Biochemist: The target is an antibiotic biosynthesis monooxygenase from a Caulobacteraceae bacterium, possibly just one domain of it. The binder is an antibody Fv, numbered sequentially along each chain.

The target sequence: MAVGAVARFRCAPGAEDKVAEILTRLRGDVRKEPGNLVYDIYRSRADPSAIVVLERYRDREAVRTHAGAAYVQAFGEAVRPLLQSDIEVEILQGVGDE

The starting design: VH: QVQLQQSGAELVRPGTSVKISCKASGYWFLFLFIGWVKQRPGHGLEWIGDILFMYKLENYNEKFKGKATLTADTSSSTAYMQLSSLTSEDSAVYFCATKSGDTTYWGQGTTLTVSS VL: DIQMTQSSSSFSVSLGDRTTITCKASEDISNKLAWFQQKPGNAPRLLISGASNRATGVPSRFSGSGSGKDYTLSITSLQTEDVATYYCQQRYSSKWTFGGGTKLEIK

Structure prediction before any mutation:
């Protein structure tokens, strides 16, 4: 069963471009994961401080492999001082063939 | 570096439940797995399950489904394990542990004694 | 599920000698293996990760080797503080599978 995720990054004032840059580099590694199906980065139109990532993984194991990767751990350390709050993640379950 | 502090020893009666806590400090751990391990006297290390804070995804050893319930409170950086329907077989030392890259950090252990 | 077997449950070794502890996986785990040391009353301590990578602060007398399904922890110049139980753990799957442990005693 596919697993979706929506991750919201509330950037510190002035850090939005840097967070987007760091996320873009992370995306390159994540898209190489056999279990990653989607990793797309967006700026929120309603909240200029927010960057939103839409994610989809083949299954729960793929999500756990992603979260345990060394480059994901390193990403968390690099991005944390650029955020004004914790990353908000909502886990989603596919409907039907999703 | 991550430090894990577990709640204190518990002495409980059979048939009750207990909740053991594991507070992480010294590092931001949203990307961490917090695992739980059982060790009875004279026995080895037995993995119970783990929880990934960021995604709040639990993973259980099948043997412990229904016995253990893993949760996390990200605001307090604390993971919890609840053990239900306690029997003498549940008497053990319980450890929480993380995985971060190739490194593993362990809590100090929580001794649970289930006695009539 | 992956099974991890440590064939010896305990054995005695003389101070200063070399000993080896073995761990066999039920399937190829691609060197995703860790070794832990545990002394009575304490939590386990990481010694080796990735089959051969010594953790920070671990004395050089500890070394790991092996590949595929077969892995070995070597301890040279055995010291009294090395009296402990040693566990292997596979890190290939999302499950935390430990071997049964090998207790090391001094003659």
């Amino acid at each position: 069963m596919a697993v979706g995720a929506v991750a919201r990054f509330r950037c510190a004032p002035g850090a939005e471009d840097k967070v987007a840059e760091i996320l873009t580099r992370l995306r390159g590694d994540v898209r190489k994961e056999p279990g990653n199906l989607v990793y797309d980065i967006y700026r929120s139109r309603a909240d200029p401080s927010a960057i939103v990532v839409l994610e989809r993984y083949r299954d729960r194991e793929a999500v756990r492999t992603h979260a345990g990767a060394a480059y994901v751990q390193a990403f968390g350390e690099a991005v944390r001082p650029l955020l004004q709050s914790d990353i908000e993640v909502e886990i989603l379950q596919g409907v039907g063939d999703e | 570096q991550v430090q894990l502090q577990q709640s204190g020893a518990e002495l409980v009666r059979p048939g009750t439940s207990v909740k053991i806590s594991c507070k992480a400090s010294g590092y931001w751990f949203l990307f961490l797995f917090i695992g739980w391990v059982k060790q009875r006297p004279g026995h080895g290390l037995e993995w119970i399950g783990d929880i990934l804070f960021m995604y709040k995804l639990e993973n259980y050893n099948e043997k412990f489904k229904g016995k253990a319930t893993l949760t996390a409170d990200t605001s307090s950086s604390t993971a919890y394990m609840q053990l239900s329907s306690l029997t003498s077989e549940d008497s053990a030392v319980y450890f929480c542990a993380t995985k971060s890259g190739d490194t593993t950090y362990w809590g100090q252990g929580t001794t649970l004694t289930v006695s009539s | 599920d992956i099974q991890m077997t440590q064939s010896s449950s305990s054995f005695s070794v003389s101070l200063g000698d070399r000993t080896t502890i073995t761990c066999k996986a039920s399937e190829d785990i691609s060197n995703k293996l860790a070794w832990f040391q545990q002394k009575p009353g304490n939590a386990p301590r990481l010694l080796i990760s990735g089959a051969s990578n010594r953790a920070t602060g671990v004395p050089s007398r500890f070394s790991g080797s092996g590949s595929g399904k077969d892995y070995t922890l070597s301890i040279t110049s055995l010291q009294t503080e090395d009296v402990a139980t040693y566990y292997c753990q596979q890190r290939y799957s999302s499950k935390w599978t430990f071997g049964g442990g090998t207790k090391l005693e001094i003659k």

What is the site like?

Structural biologist: It spans helices carrying Arg64, Gln73 and Glu77, a loop with Asp86 and Ile87, and strands bearing Glu55, Val89 and Ile91. The heavy chain's CDR-H1 and CDR-H2 make most of the starting contacts. All structures and binding outcomes here are computed, not measured.

Biochemist: What happens with heavy-chain Leu32 to Phe and Asp50 to Phe?

Structural biologist: Computed binding goes down sharply, and no reliable pose emerges. Leu32 in CDR-H1 only grazes target Gln73, but Asp50 in CDR-H2 forms a salt bridge with target Arg64. Phenylalanine cannot supply that charge, a plausible cause, though the mutations come together.

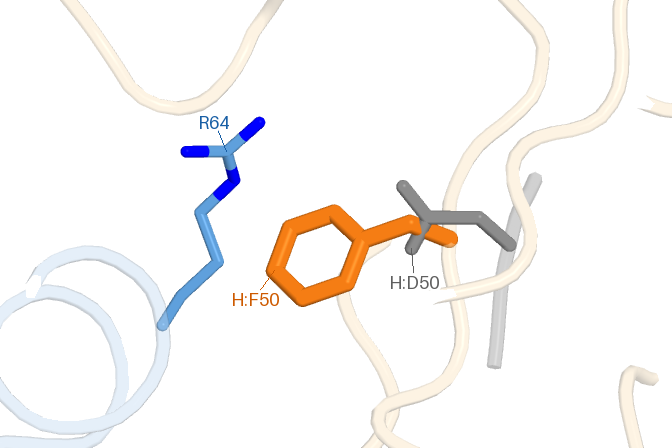
Heavy-chain Asp50 to Phe beside target Arg64, with the old side chain gray, the new one orange and target residues blue. Throughout, dashed lines are the polar contacts of just the one model drawn; the description keeps to bonds found in a majority of the models.

Biochemist: And heavy-chain Trp28 to Tyr with Met54 to Leu?

Structural biologist: This variant is predicted to bind better and becomes the best design so far. Tyr28 in CDR-H1 keeps tryptophan's packing on target Gly76, Arg80 and Ile87, and adds hydrogen bonds to Asp86, the Ile87 backbone and, through its own backbone, Glu77. Leu54 in CDR-H2 covers target Ile87 and Val89 as methionine does. The new polar contacts may explain the gain, but neither mutation is tested alone.

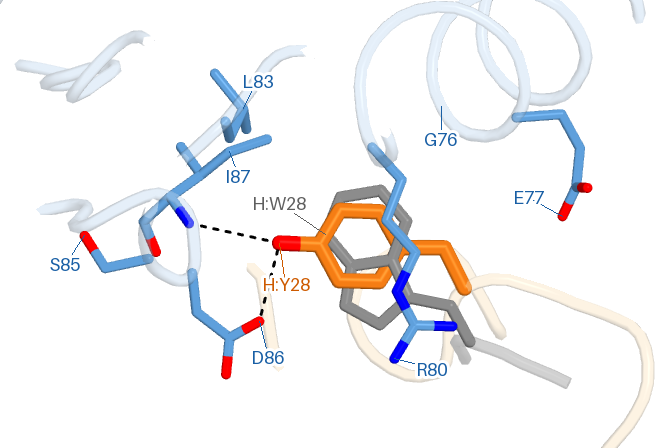
Heavy-chain Trp28 to Tyr among target Glu77, Arg80, Asp86 and Ile87.

Biochemist: Building on that, what about heavy-chain Asp50 to Asn and light-chain Ser94 to Ile?

Structural biologist: It is predicted to bind much worse, with no dependable pose. Asparagine resembles aspartate but lacks the charge for target Arg64. Isoleucine in CDR-L3 also removes the hydroxyl with which Ser94 can hydrogen-bond to target Glu61.

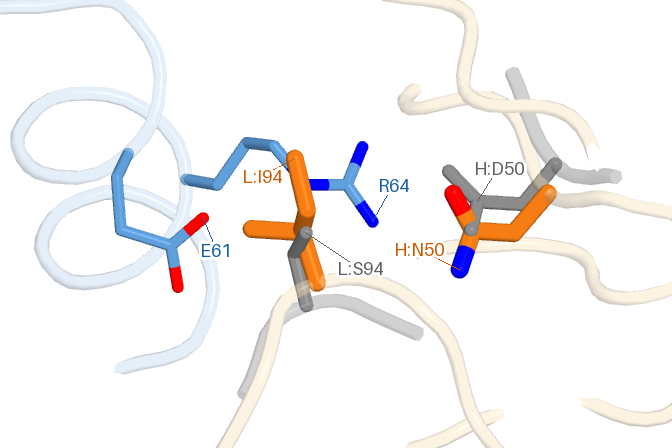
Light-chain Ser94 to Ile and heavy-chain Asp50 to Asn, overlaid on the earlier pose near target Glu61 and Arg64.

Biochemist: Heavy-chain Asp50 to Ile, Tyr55 to Phe and Leu57 to Thr?

Structural biologist: Computed binding falls steeply, and the placement is uncertain. These CDR-H2 mutations remove the charge facing target Arg64, the hydroxyl facing Glu55 and some of the bulk against Val63. Any of them could matter.

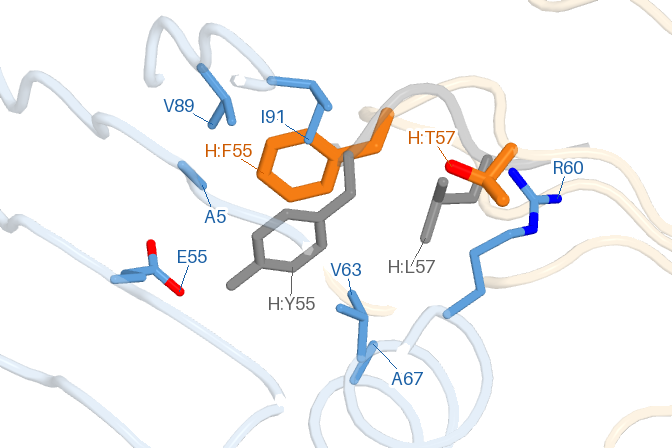
Heavy-chain Tyr55 to Phe and Leu57 to Thr, overlaid on the earlier pose near target Glu55, Val63 and Val89.

Biochemist: How do heavy-chain Leu32 to Tyr and Glu58 to Asp fare?

Structural biologist: Computed binding goes up, making this the best design so far. Leu32 has no steady contact, whereas tyrosine reaches far enough to pack on target Gln73 and hydrogen-bond to Glu77. Asp58 in CDR-H2 keeps the backbone hydrogen bond to target Arg60 and adds a salt bridge with it. Either could contribute.

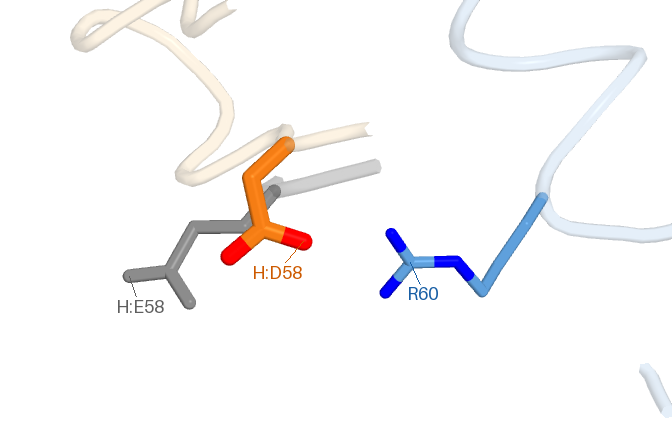
Heavy-chain Glu58 to Asp beside target Arg60.

Biochemist: What of heavy-chain Thr103 to Asn and light-chain Lys95 to Ile?

Structural biologist: The variant is predicted to bind worse. Neither original residue, in CDR-H3 and CDR-L3 respectively, holds the target steadily, and Ile95 merely brushes target Arg64. Heavy-chain Tyr32 loses its bond to target Glu77, so the effect may be indirect.

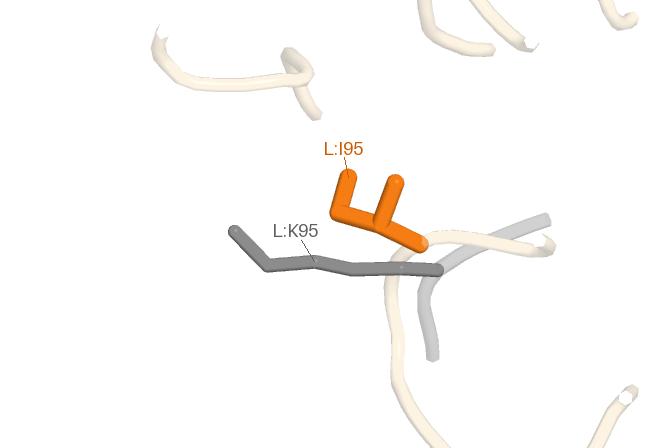
Light-chain Lys95 to Ile, with the old binder overlaid on the new pose and no target residue close enough to draw.

Biochemist: Heavy-chain Lys56 to Thr, Gly101 to Lys and Asp102 to Gly?

Structural biologist: Computed binding drops a long way. Lys56 in CDR-H2 hydrogen-bonds to the target's Val89 backbone and packs on Ile91; the shorter threonine does neither. The new CDR-H3 residues find no steady partner, and heavy-chain Tyr28 and Tyr32 lose hydrogen bonds, suggesting a wider disturbance.

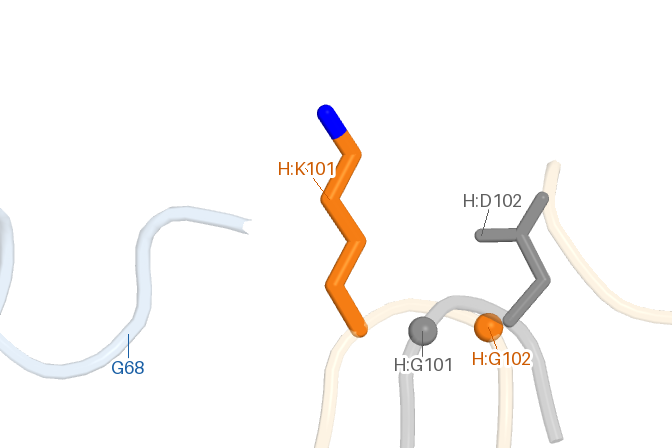
Heavy-chain Gly101 to Lys and Asp102 to Gly near target Gly68.

Biochemist: Take heavy-chain Tyr32 to Met, Tyr55 to Phe and Asn59 to His.

Structural biologist: That is predicted to bind far worse. Met32 loses hold of target Gln73 and Glu77. Phe55 still packs on target Val63, Val89 and Ile91 but, lacking a hydroxyl, cannot bond to Glu55 and His66. His59 in CDR-H2 gains a hydrogen bond to target Arg64, apparently too little to compensate.

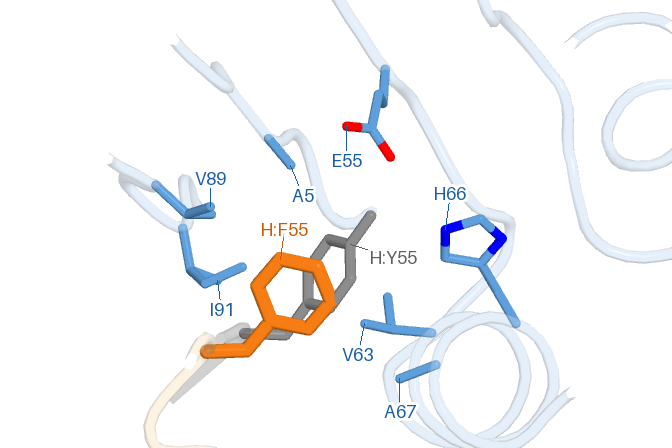
Heavy-chain Tyr55 to Phe among target Glu55, Val63, His66, Val89 and Ile91.

Biochemist: And heavy-chain Tyr32 to Asn with Phe33 to Leu?

Structural biologist: Computed binding goes down heavily. Asn32 hydrogen-bonds to target Gln73 but seems too short for Glu77. Phe33 in CDR-H1 lies against target Arg64 and Ala67, while the smaller leucine only skims Arg64.

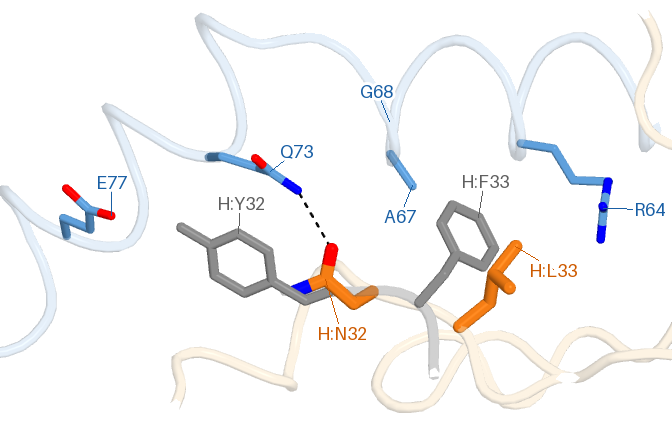
Heavy-chain Tyr32 to Asn and Phe33 to Leu near target Arg64, Ala67, Gln73 and Glu77.

Biochemist: What about heavy-chain Leu52 to Ile, Ser100 to Ile and Asp102 to Gly?

Structural biologist: The prediction is for much worse binding. Ile52 in CDR-H2 keeps leucine's contact with target Ala67 and adds Arg64, and the CDR-H3 positions still make no steady contact. Those contacts don't explain the drop, although heavy-chain Tyr28, Tyr32 and Lys56 all lose hydrogen bonds.

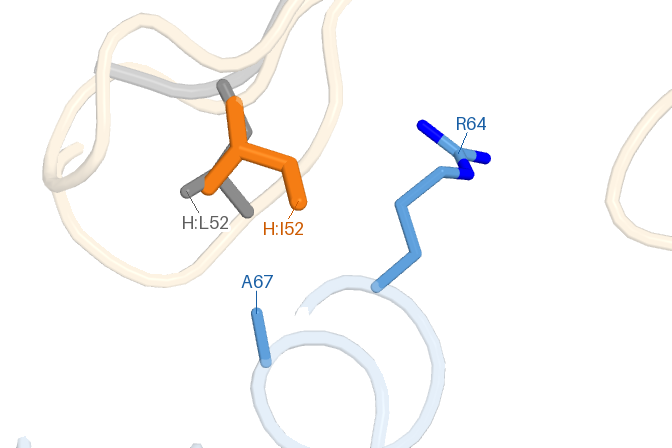
Heavy-chain Leu52 to Ile beside target Arg64 and Ala67.

Biochemist: Heavy-chain Tyr27 to Phe, Tyr28 to Met and Leu30 to Gln, all in CDR-H1?

Structural biologist: Computed binding stays about level, so the best design so far stands. Position 27 remains peripheral, and Gln30 loosens leucine's contact with target Asp86. Met28 loses the hydrogen bond to Asp86 but keeps the backbone bond to Glu77 and packing on Gly76 and Arg80. Tyrosine's hydroxyl therefore looks dispensable here.

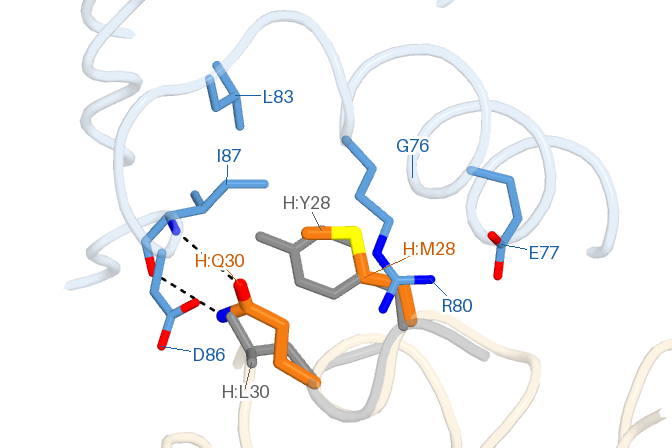
Heavy-chain Tyr28 to Met and Leu30 to Gln near target Glu77, Arg80, Asp86 and Ile87.

Biochemist: Then heavy-chain Tyr27 to Gly and Tyr32 to Asp?

Structural biologist: They bring a large fall in computed binding. Asp32 hardly reaches target Gln73, and its charge is a poor match for Glu77. Position 27 has little contact to lose, though glycine might loosen the loop; neighboring Tyr28 also loses hydrogen bonds.

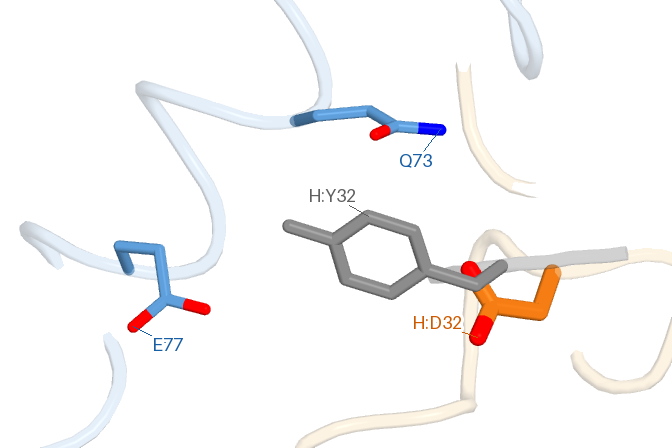
Heavy-chain Tyr32 to Asp near target Gln73 and Glu77.

Biochemist: How about heavy-chain Tyr32 to Thr and Asn59 to Asp?

Structural biologist: This variant is predicted to bind considerably worse. Threonine has a hydroxyl but not tyrosine's reach, and loses target Gln73 and Glu77. Asp59 just grazes target Arg60 and Arg64, forming no salt bridge.

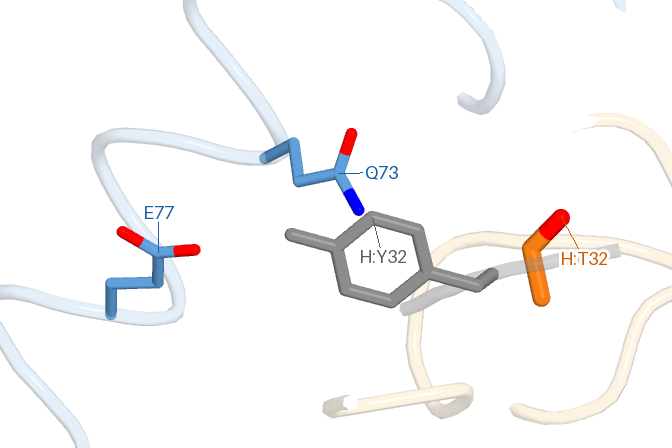
Heavy-chain Tyr32 to Thr near target Gln73 and Glu77.

Biochemist: Heavy-chain Lys56 to Ser, Leu57 to Glu and Asp102 to Gly?

Structural biologist: Computed binding is essentially unchanged, and these are not carried forward. Ser56 gives up the bond to target Val89, while Glu57 trades packing on Val63 for salt bridges with Arg60 and Arg64, so gain and loss may cancel. Gly102 makes no steady contact, and its presence here argues against blaming it alone for the earlier drops.

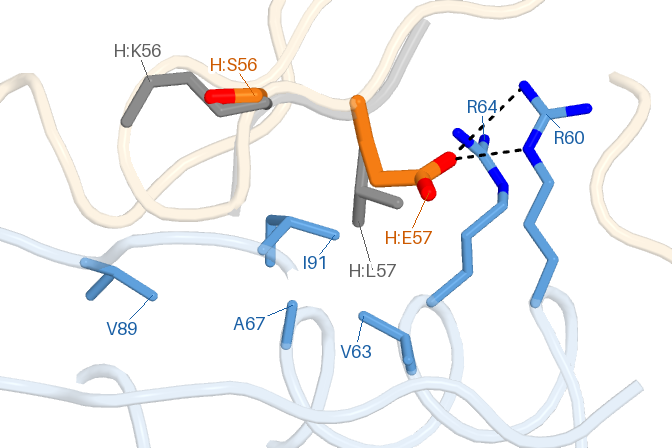
Heavy-chain Leu57 to Glu and Lys56 to Ser near target Arg60, Arg64, Val89 and Ile91.

Biochemist: What do heavy-chain Tyr32 to Phe and Phe33 to Leu do?

Structural biologist: Computed binding goes down. Phe32 has no hydroxyl for target Glu77 and makes no steady contact, while Leu33 again only skims Arg64. The loss is smaller than with Asn32 beside the same Leu33, so the ring itself may have some value.

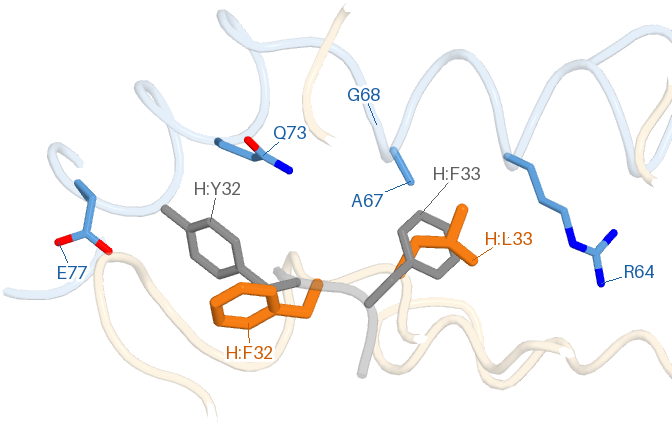
Heavy-chain Phe33 to Leu and Tyr32 to Phe near target Arg64, Ala67, Gln73 and Glu77.

Biochemist: And heavy-chain Leu52 to Ile with light-chain Ser94 to Trp?

Structural biologist: It is predicted to bind far worse. Trp94 swaps serine's backbone bond to target Arg64 for a hydrogen bond and packing with Glu61, and Ile52 again adds contact with Arg64. Heavy-chain Phe33 and Tyr55 lose some packing, so bulk or branching may shift the fit, but the cause is unclear.

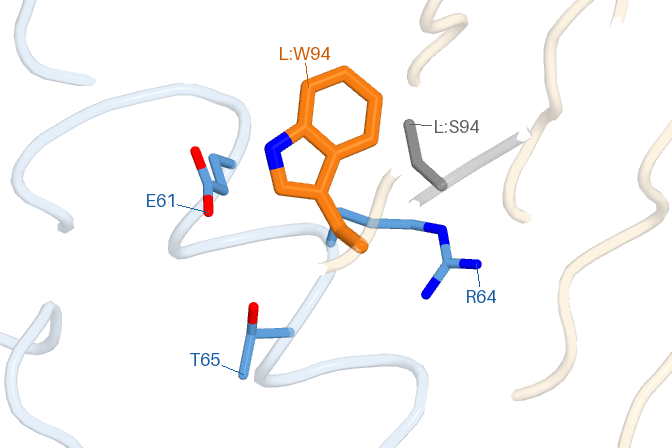
Light-chain Ser94 to Trp beside target Glu61, Arg64 and Thr65.

Biochemist: Heavy-chain Asp50 to Asn and Lys56 to His?

Structural biologist: Computed binding plunges, and the antibody adopts a different pose. Asn50 leaves target Arg64 and ends up near Asp86, while His56 moves from the Val89 strand to Gln73. This fits the idea that the salt bridge positions the antibody, though Asp50 never changes alone.

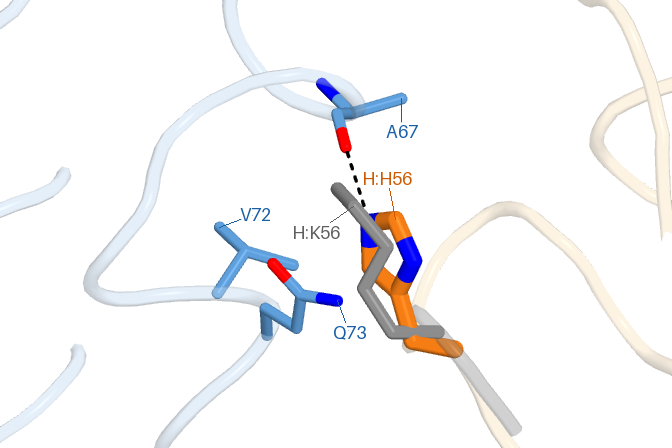
Heavy-chain Lys56 to His near target Ala67, Val72 and Gln73, with the old binder overlaid on the new pose.

Biochemist: What about heavy-chain Leu30 to Thr and Phe31 to Leu, with light-chain Ser94 to Asp?

Structural biologist: The variant is predicted to bind better and becomes the best design so far. Thr30 lets go of target Asp86. Phe31 packs on target Val72, Phe75, Gly76 and Ile87; the smaller leucine rests on Gly76 and Glu77, with a backbone hydrogen bond to Gln73. Asp94 keeps serine's contacts with target Arg64. Its charge may suit that arginine, which heavy-chain Lys99 now approaches, but no salt bridge appears, and no single mutation can be credited.

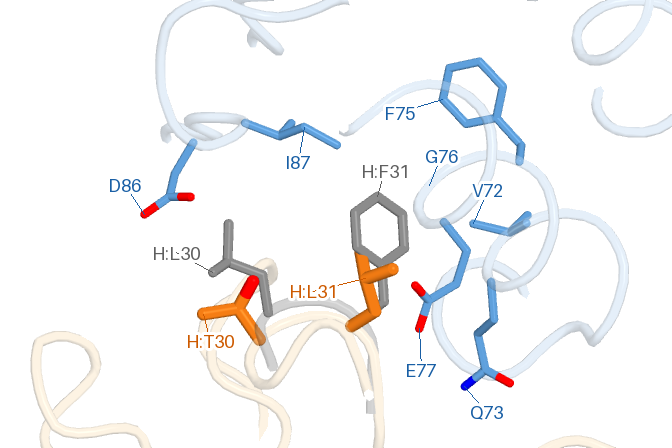
Heavy-chain Phe31 to Leu and Leu30 to Thr near target Gln73, Gly76, Glu77 and Asp86.

Biochemist: Which design is best overall?

Structural biologist: That last one, with a confidently modelled interface and far better predicted binding than the start. It carries heavy-chain Tyr28, Thr30, Leu31, Tyr32, Leu54 and Asp58, plus light-chain Asp94.

Its sequence: VH: QVQLQQSGAELVRPGTSVKISCKASGYYFTLYFIGWVKQRPGHGLEWIGDILFLYKLDNYNEKFKGKATLTADTSSSTAYMQLSSLTSEDSAVYFCATKSGDTTYWGQGTTLTVSS VL: DIQMTQSSSSFSVSLGDRTTITCKASEDISNKLAWFQQKPGNAPRLLISGASNRATGVPSRFSGSGSGKDYTLSITSLQTEDVATYYCQQRYSDKWTFGGGTKLEIK

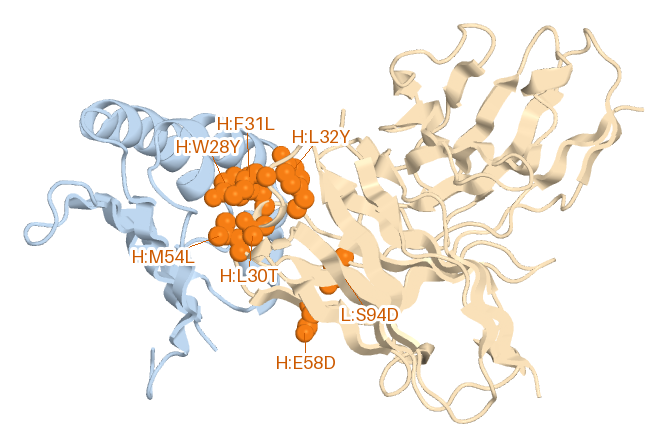
The final complex, with the target pale blue, the binder pale orange and side chains that differ from the start as orange spheres.

Biochemist: So what does this target want from a binder?

Structural biologist: With the caveat that mutations always come in groups, the predictions favor surrounding target Arg64 with an acid at heavy-chain 50, an aromatic ring at heavy-chain 33 and a small polar or acidic residue at light-chain 94. They favor tyrosines that both pack and hydrogen-bond: heavy-chain 32 for target Gln73 and Glu77, and heavy-chain 55 for Glu55 and His66. Heavy-chain 28 suits tyrosine or methionine against target Arg80, and leucines suit heavy-chain 31, 52 and 54, the last covering target Ile87 and Val89.

The predictions weigh against neutralizing heavy-chain Asp50, replacing Tyr32 or Tyr55, or putting isoleucine at 52, and against bulky hydrophobic residues at light-chain 94. Even mutations with little direct contact deserve caution, since they can accompany lost hydrogen bonds elsewhere.